# A nanobody against a Deferribacter PatA-like domain

A phenylalanine sits in a loop between two helices of the target, a PatA-like N-terminal domain-containing protein from Deferribacter. Nearby lie a few strands and several arginines.

Target sequence, possibly one domain of the protein: MVRKVEHYWKSRSYIYLLRDGEKILNATGNVISRIGDIAVRKGYITENQLRKALEIQQKAPFIRLGEILVEQGFINERQLEEIINEQIKEALQLIDNWEYCNYEEKIL

Starting nanobody: DVQLVESGGGLVQPGGSLRLSCAASGRSISDYLMGWFRQAPGKAREFVVAIDSDGKTYDAVSLEGRFTISRDNAKNTVYLQINSLRPEDTAVYYCASLPEILRLFGYYSSDLVYWGQGTLVTVSS

Computed backbone of the complex, before any changes:
Amino acid sequence: MVRKVEHYWKSRSYIYLLRDGEKILNATGNVISRIGDIAVRKGYITENQLRKALEIQQKAPFIRLGEILVEQGFINERQLEEIINEQIKEALQLIDNWEYCNYEEKIL
Amino acid sequence: DVQLVESGGGLVQPGGSLRLSCAASGRSISDYLMGWFRQAPGKAREFVVAIDSDGKTYDAVSLEGRFTISRDNAKNTVYLQINSLRPEDTAVYYCASLPEILRLFGYYSSDLVYWGQGTLVTVSS
């Protein structure tokens, strides 16, 4: 029931997790795949569609890329959820591989 | 939660200038992406300009640099300077906030962006 952001880092590598209780809602970091790259790799969108979505986000920086992809009809909500879950999986695997890392959290 | 209150709207002449304020309370905005949006009658809300925690600004290209955002973290306030006002700038202007670190996350705007109630700017024709 309590949302928090966890920040894990080691040297120049960092990972953020968004949690709601025990559930992980999202992940990001400079060592995990980006949403757009995963969408292309999964075959959900083309490189041209990704570029168009990124151009739109440049004009609307408050709107996250995943939302733009859905609103343009390039992916649906289920596909977006699958992409986010892959980012979460990557983040957890990397954190598990770190024998030592720094940690801080901010309760939202 | 962050609470946002806009002020400074009013009736202005074409070619004039206006400064809007967005006072934040509840939390410090020093780690927030802050922005201005506007909604003209009968139109969808549109992005105007934003400023991140480092002071970097992002503006809508179509607005030709007439809109300048600034922040004063000590006063927990964000400002919008509107220059060379035109009748098409008539709209309700909304201040909005997003926690900075979430810029790198996927997010739903309804969950993460907090809005003020808005302040009306009317540019007489």

Nothing here is measured in a laboratory: every structure and every effect is a computed prediction. Each mutant is made from the best design so far, the reference, and compared with it. The first reference is the starting nanobody, which the calculation cannot place reliably on the target.

Numbering is sequential along each chain. All replacements are in the binder's loops: positions 33 and 35 in CDR1, 50 in CDR2, and 96 to 112 in CDR3.

## Ala50 to Phe, Phe105 to His

Predicted affinity falls. The mutant gains bulk in CDR2 and a more polar ring in CDR3, but neither design docks convincingly, so contacts offer no explanation.

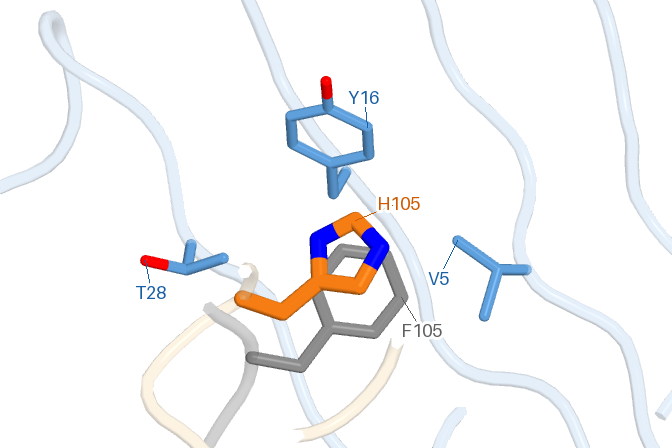
Phe105 to His near target Val5, Tyr16 and Thr28, with the old binder laid onto the new pose (old side chain gray, new orange, target blue). Throughout, dashed lines are the polar contacts of just the one model drawn; the text follows the consensus of the predictions, so the two can differ.

## Tyr107 to Ser, Leu112 to Phe

Predicted affinity rises, and this mutant becomes the reference. A defined pose appears, with Ser107 against target Ile35 and Phe112 against the loop phenylalanine, target Phe62. Either replacement, or both, could be responsible.

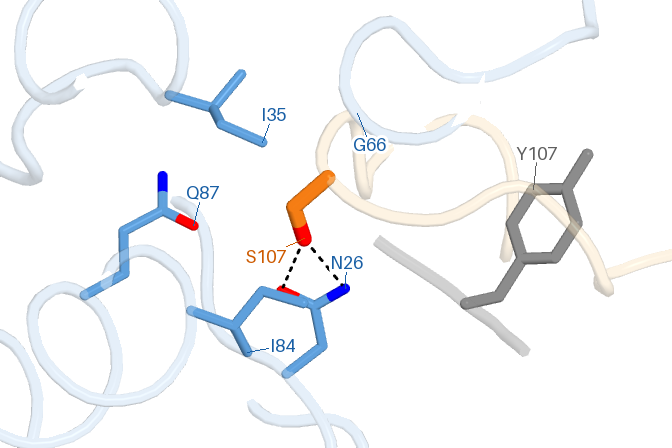
Tyr107 to Ser near target Asn26, Ile35 and Gln87, with the old binder laid onto the new pose.

## Leu104 to Phe, Gly106 to Arg

The calculation disfavors this pair, and the pose becomes uncertain. In the reference, Leu104 rests on target Tyr16 and its backbone bonds to target Thr28, while Gly106 makes a backbone hydrogen bond with target Leu65. Larger side chains may crowd this close approach.

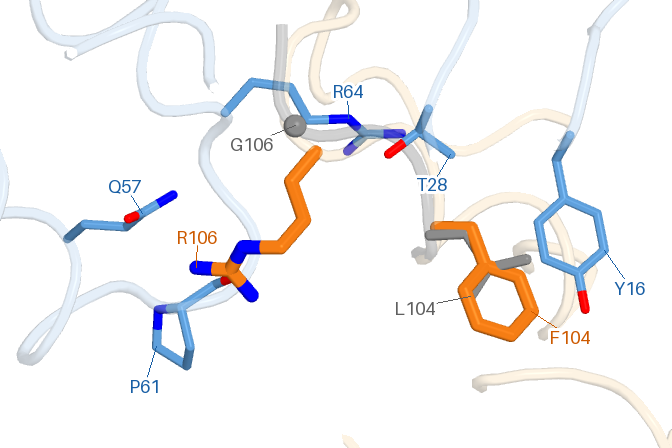
Leu104 to Phe and Gly106 to Arg, with target Tyr16, Thr28 and Arg64.

## Phe105 to Ile, Gly106 to Met, Tyr108 to Asn

Predicted affinity drops sharply, leaving no reliable pose. Phe105 normally nestles among target Val5, Tyr16, Leu17, Leu18, Asn26, Ala27 and Thr28, and Tyr108 lies against target Leu80 and Ile84. Losing both rings probably costs much nonpolar contact, though Met106 may contribute.

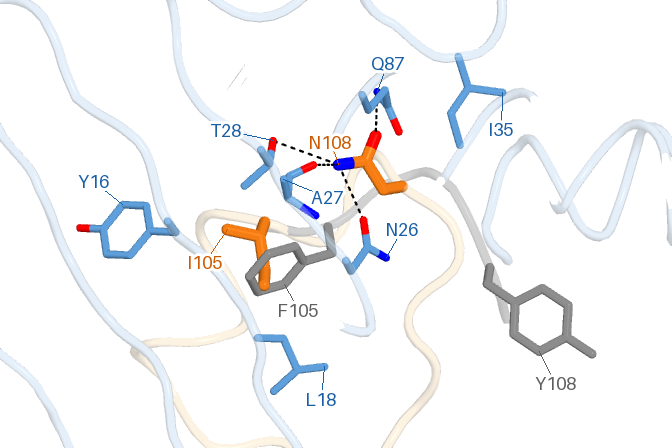
Phe105 to Ile and Tyr108 to Asn, with target Tyr16, Leu18, Thr28 and Ile35.

## Leu98 to Ile, Arg103 to Ala, Gly106 to Asp

Predicted affinity is much higher, and all three replacements enter the reference. Asp106 keeps glycine's backbone bond to target Leu65 and adds one to Gly66. It also forms a salt bridge with target Arg34, hydrogen-bonds to Gln87 and the Ile35 backbone, and rests against Ile35.

Arg103 only grazes target Arg64, whereas Ala103 bonds to it through the backbone, and Ile98 meets target Phe62 more fully than leucine does. Removing a positive charge and adding a negative one plausibly suits these arginines, but the credit cannot be divided.

The pose also shifts. Framework Phe37 reaches target Phe62, framework Phe47 reaches target Lys59 and Ala60, and Tyr108 leaves target Leu80. Phe112 now lies among target Arg3, Leu18, Leu25 and Leu108.

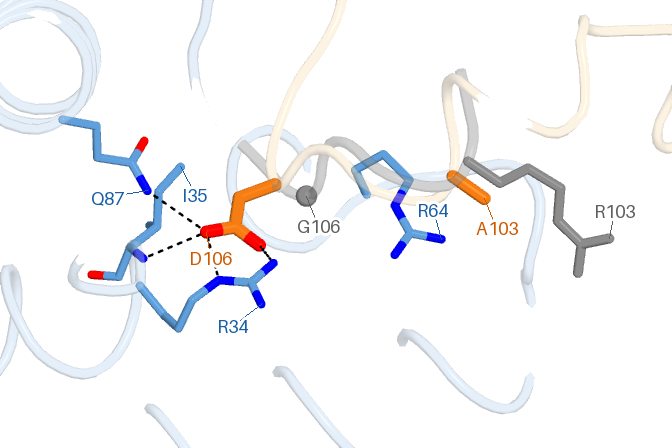
Gly106 to Asp and Arg103 to Ala, with target Arg34, Ile35, Arg64 and Gln87.

## Gly35 to Arg, Asp106 to Ser

These replacements are predicted to be harmful. Ser106 still touches target Ile35 and bonds to Gly66, but loses the Arg34 salt bridge and the Gln87 bond, a likely cost. Binder Arg35, like glycine, merely brushes target Phe62, and the Phe37 and Phe47 contacts weaken.

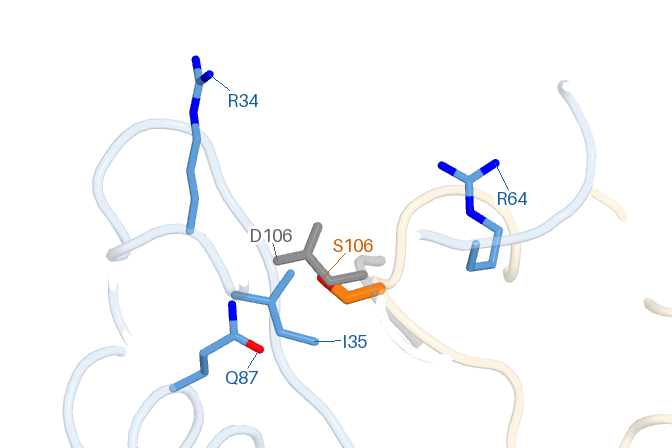
Asp106 to Ser, with target Arg34, Ile35 and Gln87.

## Leu33 to Ile, Gly35 to Ala

Predicted affinity is lower. Ile33 preserves leucine's contact with target Phe62, but Ala35 makes no lasting contact. Elsewhere, Ala96 loses target Phe62 and Ser107 its bond to target Glu67, suggesting that even modest changes disturb the fit.

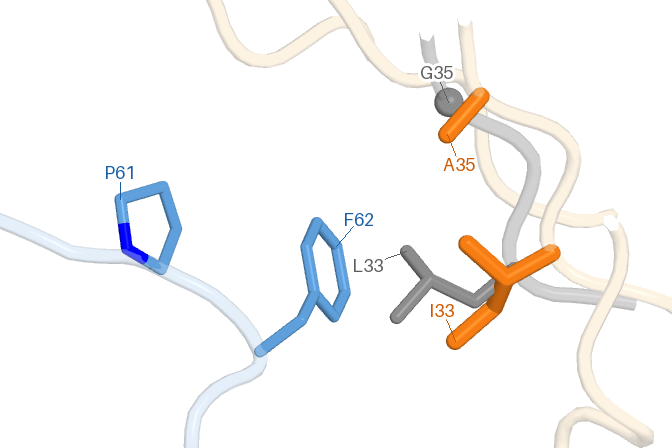
Leu33 to Ile and Gly35 to Ala, with target Pro61 and Phe62.

## Asp106 to Glu, Asp111 to Glu, Phe112 to Val

The mutant is disfavored by the calculation. Both glutamates retain their salt bridges, 106 with target Arg34 and 111 with target Arg3. Val112, however, only skims Arg3 and misses the three target leucines, making the lost ring the likeliest cause.

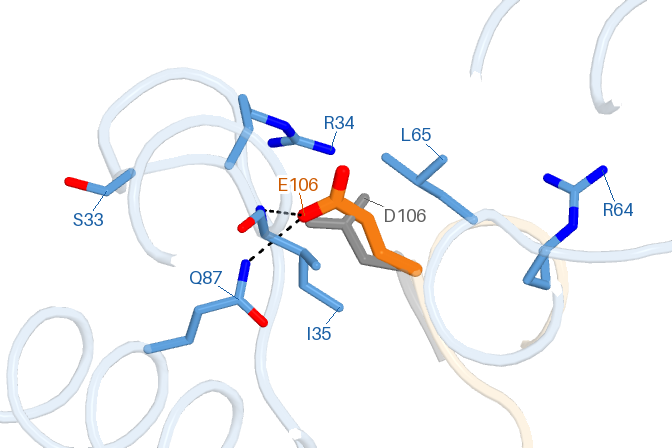
Asp106 to Glu, with target Arg34, Ile35, Leu65 and Gln87.

## Pro99 to Val, Phe105 to Arg, Phe112 to Asn

Predicted affinity falls steeply, and the binder can no longer be placed with confidence. Pro99, which touches target Leu108, goes along with both phenylalanines. Charged or polar groups are presumably poor substitutes in their largely nonpolar seats.

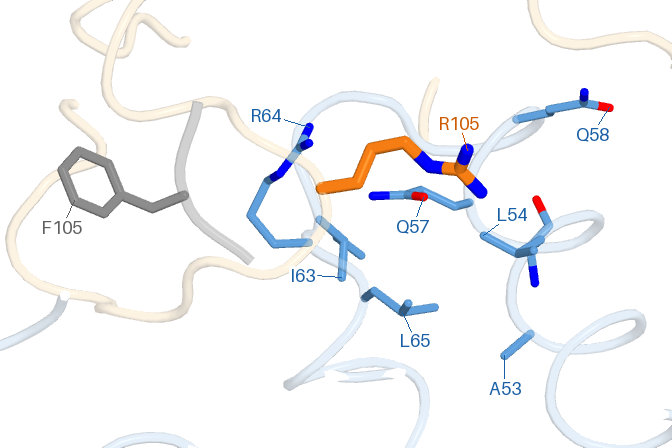
Phe105 to Arg, laid onto the earlier pose, with target Gln57, Ile63 and Arg64.

## Asp106 to Gly, Phe112 to Leu

Restoring these two starting residues lowers predicted affinity. Gly106 keeps only the backbone bond to target Gly66, and Leu112 touches only target Arg3. Both a polar network and a hydrophobic contact are diminished, and either could matter.

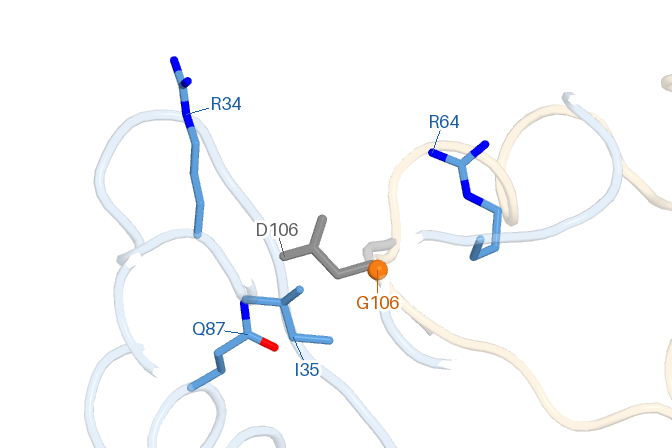
Asp106 to Gly, with target Arg34, Ile35 and Gln87.

## Gly35 to Arg, Ser97 to Arg, Tyr108 to Arg

The calculation strongly disfavors this mutant. Arg35 bonds to the backbone of target Phe62, while Arg97 loses serine's faint touch there. Arg108 gains a salt bridge with target Glu77 but gives up tyrosine's bond to the Phe62 backbone and its contact with target Arg64. Three added positive charges may be unwelcome on a surface already bearing arginines.

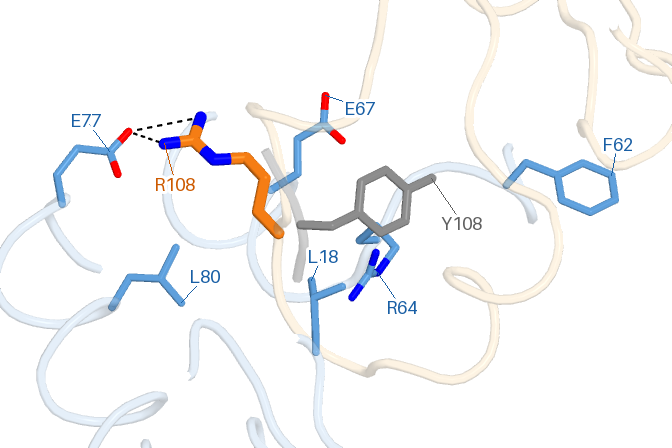
Tyr108 to Arg, with target Phe62, Arg64, Glu67 and Glu77.

## Gly35 to Phe, Tyr108 to Ser

Predicted affinity declines. Phe35 reaches target Phe62, but binder Phe37 and Ala96 lose it, so the new ring may simply displace existing contacts. Ser108 bonds to target Glu67 yet lacks tyrosine's reach to Phe62 and Arg64.

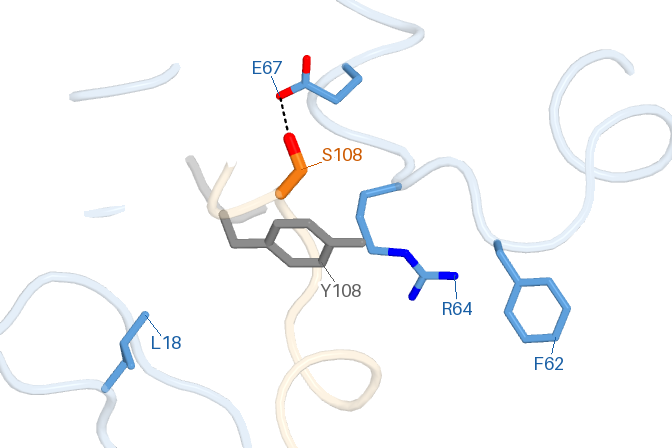
Tyr108 to Ser, with target Phe62, Arg64 and Glu67.

## Phe105 to Asp, Asp106 to Lys, Ser107 to Arg

This set is predicted to be very harmful, and no dependable pose remains. In the reference arrangement, Asp105 would bury a charge, Lys106 would face target Arg34, and Arg107 would replace a small residue bonded to target Asn26 and Glu67.

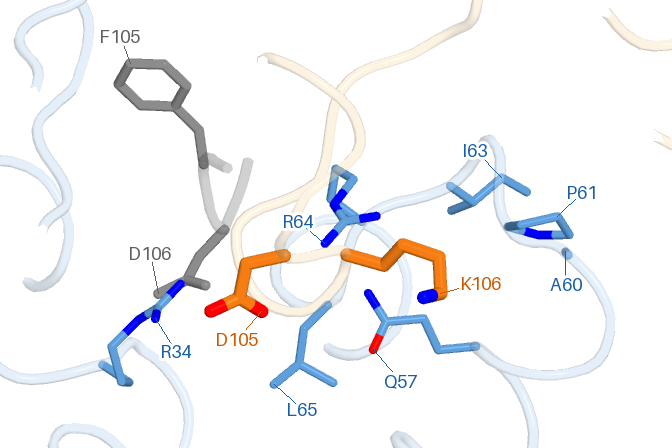
Phe105 to Asp and Asp106 to Lys, laid onto the earlier pose, with target Arg34, Ile63 and Arg64.

## Leu102 to Tyr, Phe112 to Pro

Predicted affinity is lower. Tyr102 retains leucine's contacts with target Leu18 and Leu108 and adds a hydrogen bond to target Arg3. Pro112 hardly reaches Arg3 and leaves the leucines, which probably outweighs that gain.

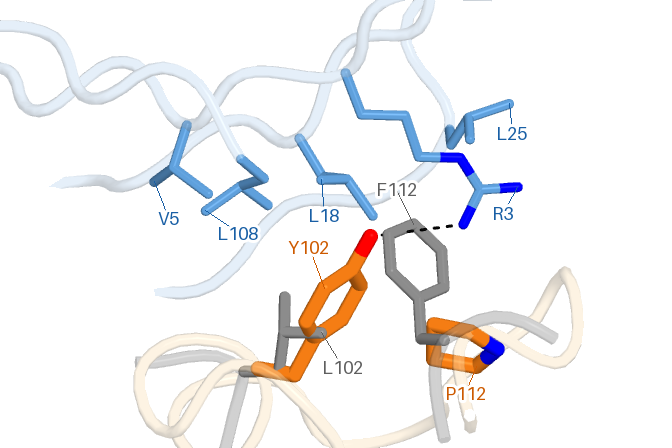
Leu102 to Tyr and Phe112 to Pro, with target Arg3, Leu18, Leu25 and Leu108.

## Ala96 to Leu, Asp106 to Gln

Predicted affinity is far lower, and the docking becomes unreliable. Neutral glutamine cannot reproduce the salt bridge with target Arg34, and leucine may crowd target Phe62 where alanine fits. Serine and glycine at 106 allow a pose, so lost charge alone seems insufficient to explain this.

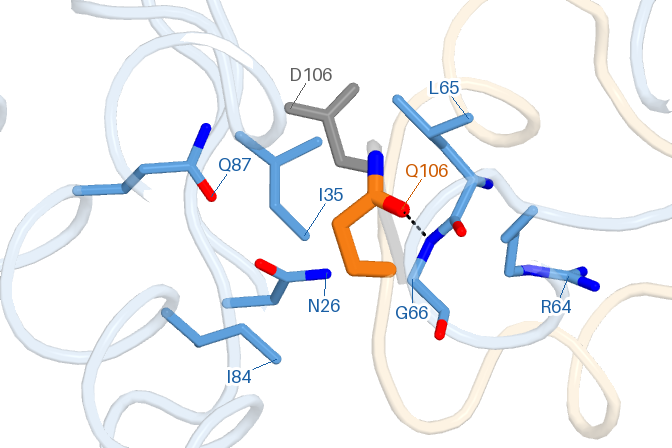
Asp106 to Gln, with target Ile35, Leu65, Gly66 and Gln87.

## Asp106 to Lys, Asp111 to Ser, Phe112 to Tyr

The calculation heavily disfavors the mutant and finds no trustworthy pose. The acidic partners of target Arg34 and Arg3 both disappear, and Lys106 may repel Arg34. The effect of the added hydroxyl at 112 cannot be separated out.

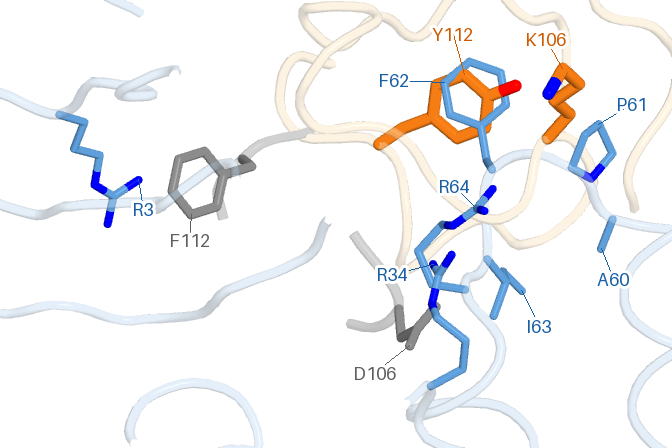
Asp106 to Lys and Phe112 to Tyr, laid onto the earlier pose, with target Arg3, Arg34 and Phe62.

## Ala96 to Trp, Asp106 to Ser

Predicted affinity falls. Ser106 again forfeits target Arg34 and Gln87. Despite its size, Trp96 makes less contact with target Phe62 than alanine, and Phe37 loses that ring too, suggesting that bulk here unsettles the packing.

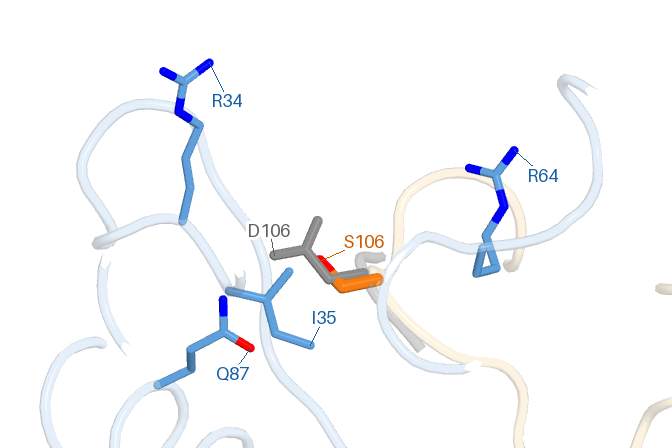
Asp106 to Ser, with target Arg34, Ile35 and Gln87.

## Ala50 to Ile, Phe105 to Met

The pair is predicted to be markedly harmful. Ile50, like alanine, touches target Phe62. Met105 keeps target Tyr16, Leu18, Asn26 and Thr28 but loses Val5, Leu17, Ala27 and the backbone bond to Arg64. The pose shifts, and binder Arg27 and Leu33 lose contacts. A flexible chain probably fills this pocket less well than a ring, though Ile50 may share the blame.

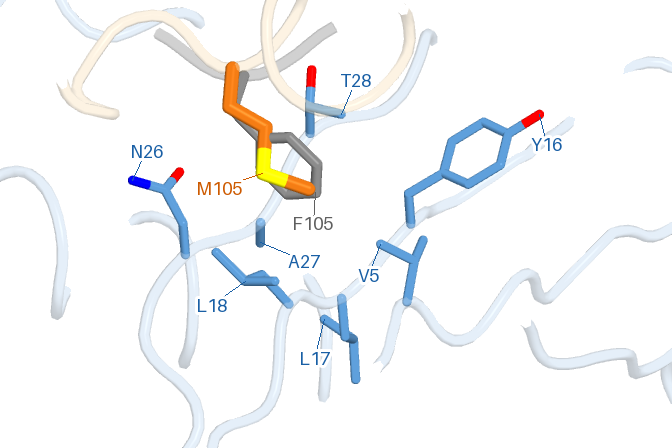
Phe105 to Met, with target Val5, Tyr16, Leu18 and Thr28.

## The best design and what the target wants

The best design carries Leu98 to Ile, Arg103 to Ala, Gly106 to Asp, Tyr107 to Ser and Leu112 to Phe. Its predicted affinity is far above that of the start, and its modelled interface is moderately confident.

Final nanobody: DVQLVESGGGLVQPGGSLRLSCAASGRSISDYLMGWFRQAPGKAREFVVAIDSDGKTYDAVSLEGRFTISRDNAKNTVYLQINSLRPEDTAVYYCASIPEILALFDSYSSDFVYWGQGTLVTVSS

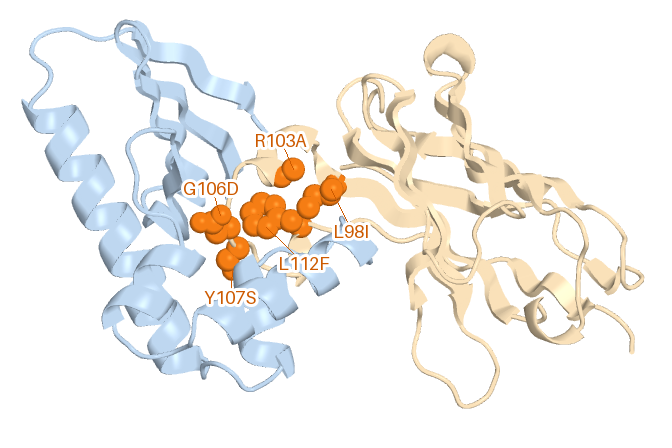
The final complex, with the target pale blue, the binder pale orange and side chains that differ from the start as orange spheres.

Because replacements always come in groups, the preferences at single positions are inferences. The predictions favor an interface carried mainly by CDR3, with phenylalanine at 105 in the pocket around target Tyr16 and Leu18, and another at 112 against target Arg3 and its neighboring leucines. They favor acidic side chains at 106 and 111, facing target Arg34 and Arg3, along with small residues at 103 and 107 and tyrosine at 108.

Around target Phe62, the calculation prefers a close nonpolar fit from binder Leu33, Phe37 and Ile98, with Gly35, Ala50 and Ala96 kept small. The predictions argue against extra bulk at those small positions, added positive charge in CDR3, and loss of the rings at 105, 108 and 112.